Side-chain choices in a minibinder for a CRM domain protein

The binder covers a surface made of helices, loops and a little strand on a CRM domain-containing protein from Lactobacillaceae. The middle of this surface is hydrophobic, and its rim is rich in acidic residues. All structures and outcomes described here are computed predictions, and none comes from an experiment.

Target sequence: MIIKGKKNSFLRGKAQTIKPLIQIGHEGLSDNLLDQIELQVNKNELIKISLLQNTMVDANGLIDALTEFDDQIVPVQTIGSKVVIYKKAPKIKNRKISLELEKI

Starting binder, 63 residues: SLEDMTSTQLEALLEKVKPAQRRTLASLAGNGVSPAEVKRIRRKAFIIVWRFLEMIGATKARE

Helix 2 of the binder lies across target residues L29, L34, V57, A65 and F69 and reaches the acidic D35 and E38. Helix 1 passes the target's D64 and E68. Each candidate makes one edit to the working design, the best sequence so far, and is judged against it.

The first candidate, R43→K in helix 2, is predicted to be advantageous. Arginine forms salt bridges with target D35 and E38, hydrogen-bonds to the backbone of D31 and rests against L34. Lysine keeps only the D35 and L34 contacts but adds target F69. Elsewhere, binder I47 meets target S30, and binder R22 packs less against target E68. The slimmer side chain may fit better where the acidic rim meets the hydrophobic middle. K43 is carried forward.

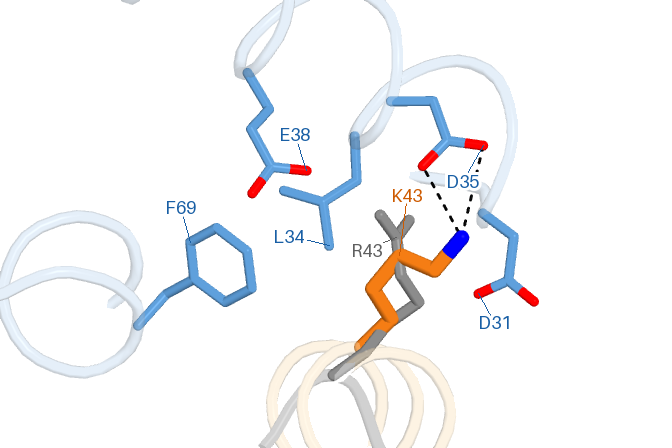
R43→K beside target D31, L34, D35, E38 and F69, with the old side chain in gray, the new one in orange and target residues in blue. These views use one predicted model apiece and draw its polar contacts as dashes; the text follows the consensus of the predictions, so the two can differ.

Next door, R42→Y is predicted to be severely damaging. Arginine lies against target F69, whereas with tyrosine the binder cannot be placed reliably, so there are no new contacts to explain the loss. R42 stays.

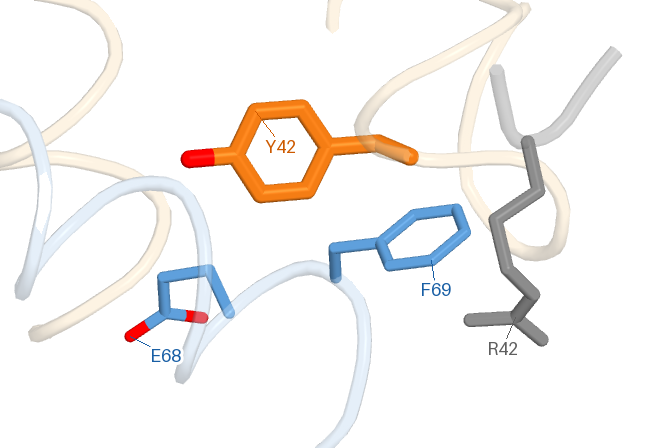
R42→Y with target E68 and F69.

Further along helix 2, L53→H is far superior by the score. Leucine touches target V57, G61 and A65. Histidine keeps V57 and G61 and trades A65 for D64, to which it also hydrogen-bonds. Binder K18 and V49 settle against that aspartate too, and V49 reaches target E68, although binder I47 leaves target S30. A ring that can both pack and hydrogen-bond plausibly suits this border between nonpolar and acidic surface. H53 joins the working design.

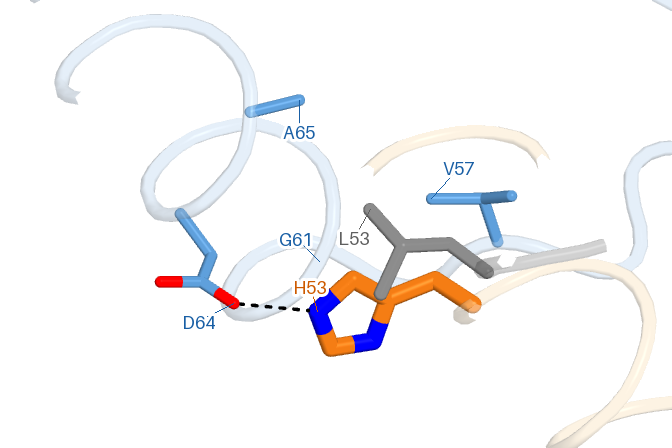
L53→H with target V57, G61, D64 and A65.

In helix 1, T8→E is predicted to be tolerated, with no real change. Neither side chain makes lasting contact with the target, which probably explains the indifference. Like any edit that merely ties, it is not kept.

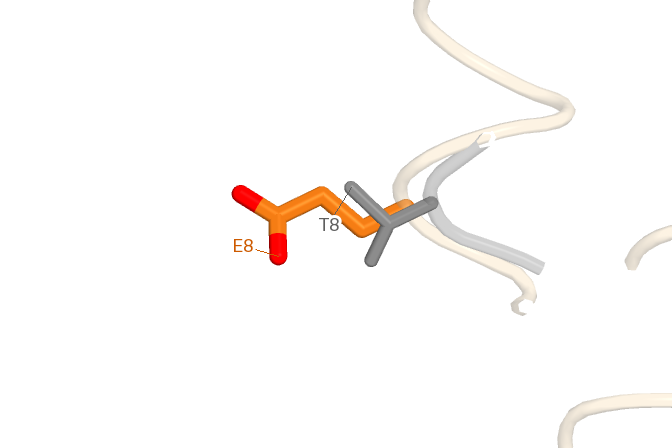
T8→E, with no target residue near enough to be drawn.

The candidate with K18→S, also in helix 1, scores as far inferior. Lysine lies along target D64 and E68 and forms a salt bridge with D64. Serine is too short to hold either contact. Binder V17 now touches target E68, and binder E15 moves away from the like charge of D64, but these shifts apparently cannot replace the lysine, which is retained.

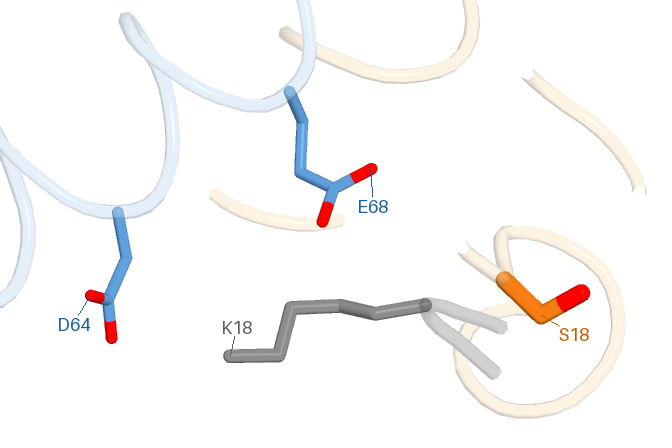
K18→S with target D64 and E68.

One turn along, R22→E leaves the score about level. A salt bridge with target E68 gives way to neighbouring negative charges. Meanwhile, binder Q21 hydrogen-bonds to E68, binder R42 bonds to its backbone, and binder I47 touches target L29. These gains may offset the repulsion, or the original bridge may contribute little. The working design keeps R22.

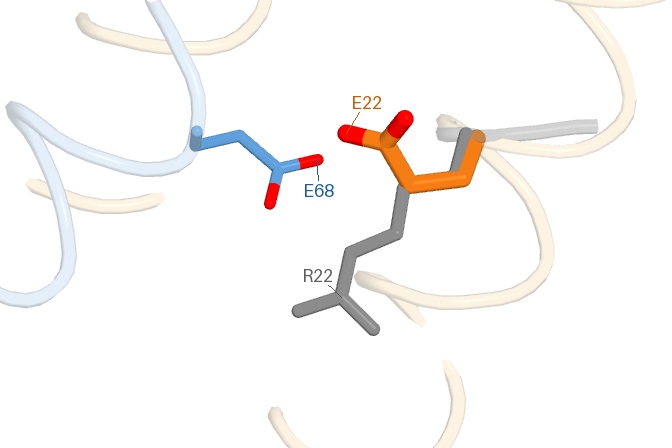
R22→E with target E68.

The adjacent edit Q21→H is predicted to be neutral. Glutamine and histidine both only graze target E68, so there seems to be little to gain or lose, and Q21 remains.

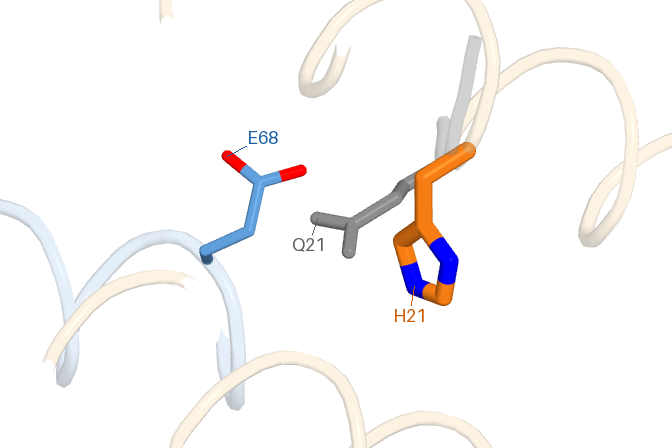
Q21→H with target E68.

In the middle of helix 2, F46→V is superior by the score. Phenylalanine contacts target L29, L34, A65, L66 and F69. Valine gives up L29 and L66, keeps the rest and adds E68. Binder I47 regains target S30, while binder V49 and W50 lose target E68 and A65, respectively. A smaller hydrophobic group may let the helix sit more comfortably, though the contacts alone do not account for the gain. V46 is carried forward.

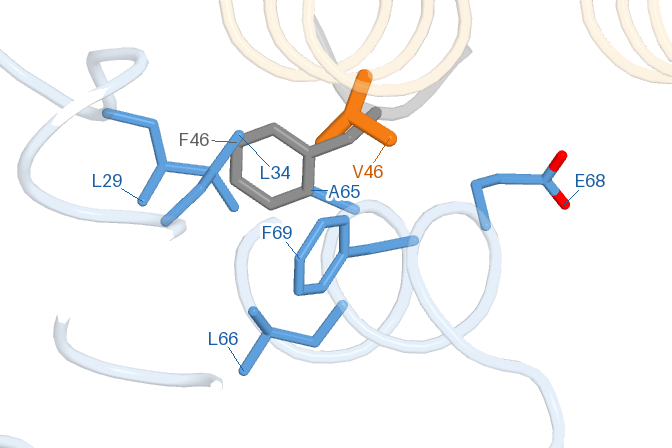
F46→V with target L29, L34, A65, L66, E68 and F69.

Near the end of helix 2, A58→R is predicted to be tolerated. Alanine scarcely reaches target M56, while the longer arginine lies against it. Added contact with this loop residue brings no evident benefit, and A58 stays.

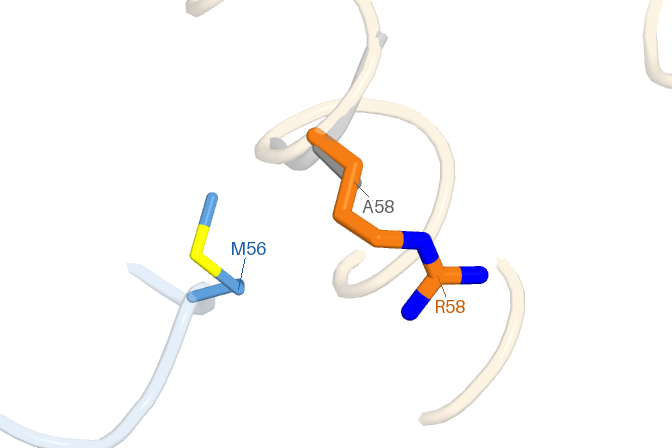
A58→R with target M56.

The helix 2 edit V49→I makes no appreciable difference to the score. Valine sits against target A65, and isoleucine, one carbon larger, also reaches E68. The site appears to have room for the extra bulk without needing it, so V49 is retained.

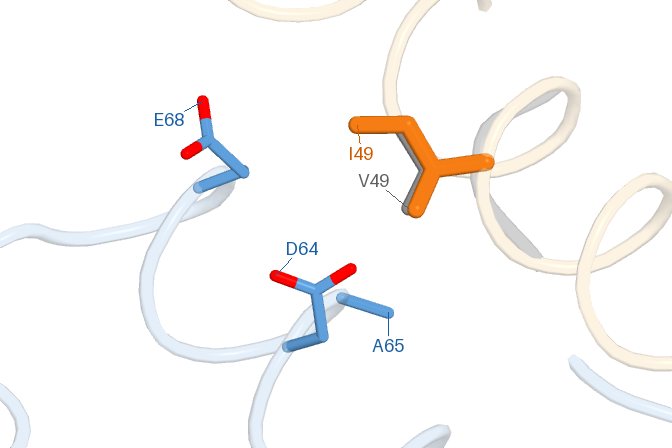
V49→I with target D64, A65 and E68.

At the next position, W50→L is predicted to be highly damaging. Tryptophan spans target I24, G28, L29, V57 and L62. Of these, leucine keeps only L29, and it touches G61 and A65 instead. Binder V46, I47 and H53 also lose their respective contacts with target E68, S30 and V57. Leucine probably leaves the hydrophobic centre underfilled and unsettles its neighbours. W50 stays.

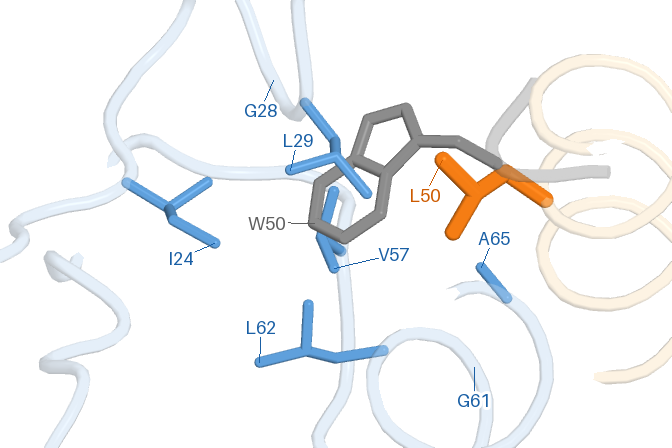
W50→L with target I24, G28, L29, V57, G61, L62 and A65.

The candidate carrying H53→E is inferior by the score. Glutamate still touches target V57 but loses histidine's packing with G61 and D64, along with the hydrogen bond. A carboxylate is likely to be repelled by that aspartate, so the working design keeps H53.

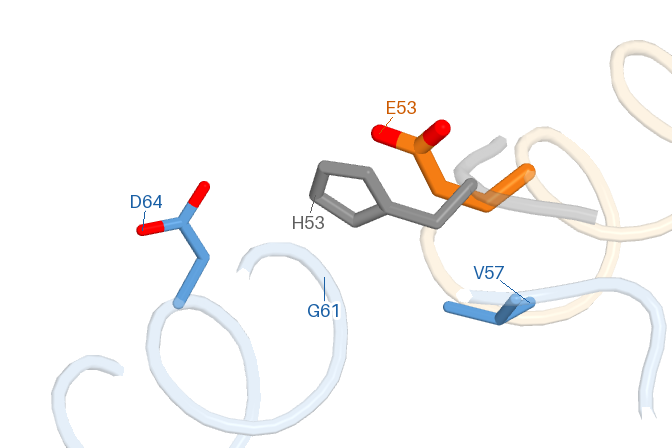
H53→E with target V57, G61 and D64.

With R51→K, in helix 2, the prediction is essentially unchanged. Arginine only brushes target E27 and L29, and lysine makes no persistent contact. The charge is conserved and little interface is at stake. R51 remains.

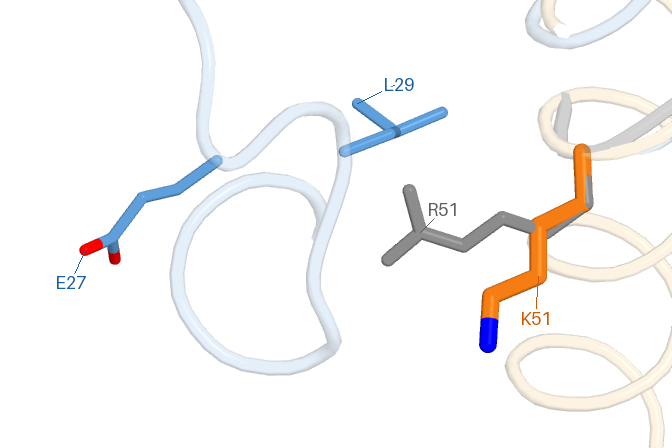
R51→K with target E27 and L29.

The edit W50→F is predicted to be tolerated, without a gain. Phenylalanine preserves the contacts with target I24, G28, L29 and V57 and exchanges L62 for A65. Binder I47 and A58 pick up target L34 and M56, respectively. Set beside the leucine candidate, this suggests that a broad aromatic face matters more than tryptophan in particular. The working design retains W50.

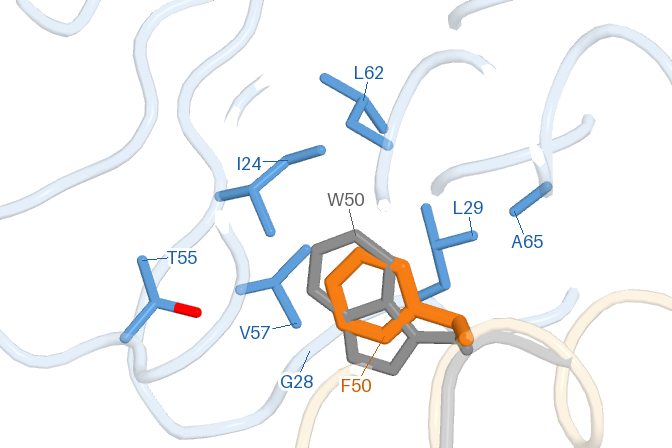
W50→F with target I24, G28, L29, T55, V57, L62 and A65.

A turn further along helix 2, E54→Y scores about the same as the working design. Glutamate rests on target V57, and tyrosine covers M56 as well, while binder W50 gains target L51. The wider contact earns no predicted advantage, and E54 stays.

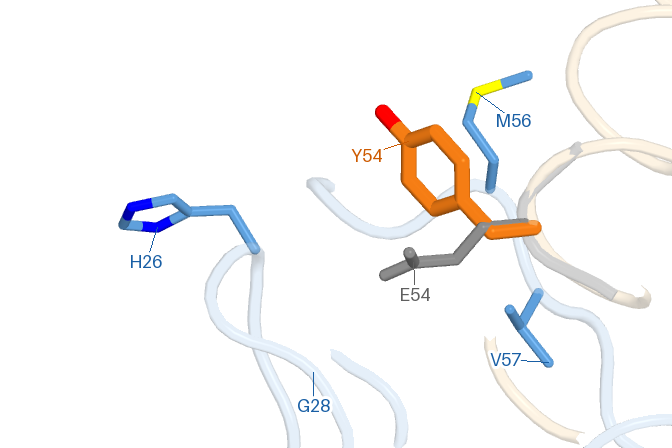
E54→Y with target H26, G28, M56 and V57.

Toward the end of the same helix, G57→A is predicted to be neutral. Glycine hardly meets target M56, whereas alanine's methyl group rests against it. As at binder positions 54 and 58, covering this methionine seems to count for little, and the edit is set aside.

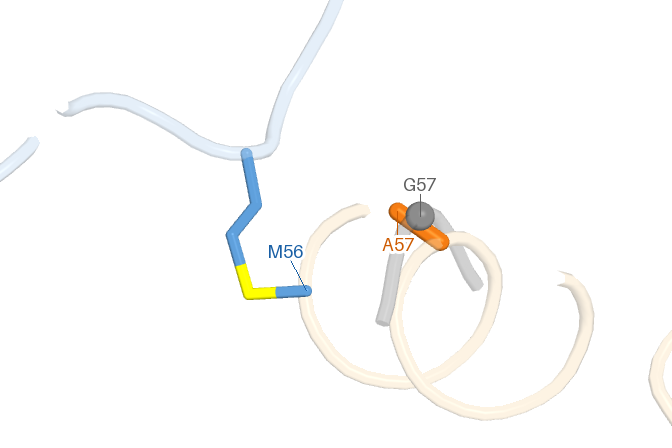
G57→A with target M56.

The best design of the series combines R43→K, L53→H and F46→V. It is far superior to the starting binder by the score, and its interface is predicted with confidence.

Final binder: SLEDMTSTQLEALLEKVKPAQRRTLASLAGNGVSPAEVKRIRKKAVIIVWRFHEMIGATKARE

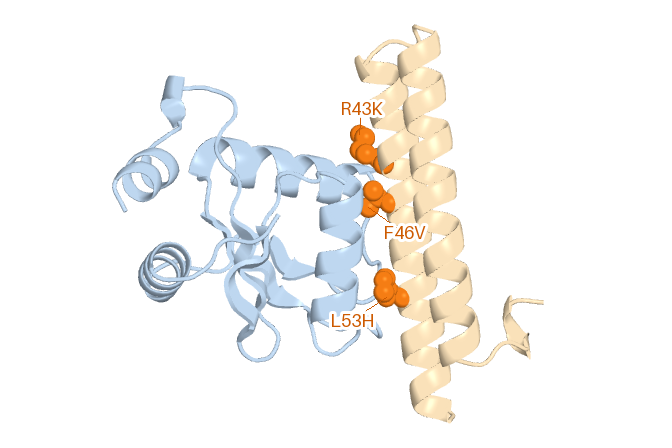
The final complex, with the target in pale blue, the binder in pale orange and the side chains that differ from the start as orange spheres.

For this target, the predictions favor a helix that lays nonpolar side chains on the hydrophobic middle, flanked by partners for the acidic rim. Binder position 50 calls for an aromatic ring, tryptophan or phenylalanine, over target I24, L29 and V57. Position 46 does better with compact valine than with phenylalanine against target L34, A65 and F69. At the rim, the preferred residues are histidine at 53 and lysine at 18, both engaging target D64, and lysine at 43, pairing with target D35. Arginine is worth keeping at 42, beside target F69.

The same predictions argue against leucine at 50, serine at 18, tyrosine at 42, and glutamate or leucine at 53. The edits tried at binder positions 8, 21, 22, 49, 51, 54, 57 and 58 change little, so extra contact at the margins should not by itself be expected to strengthen binding.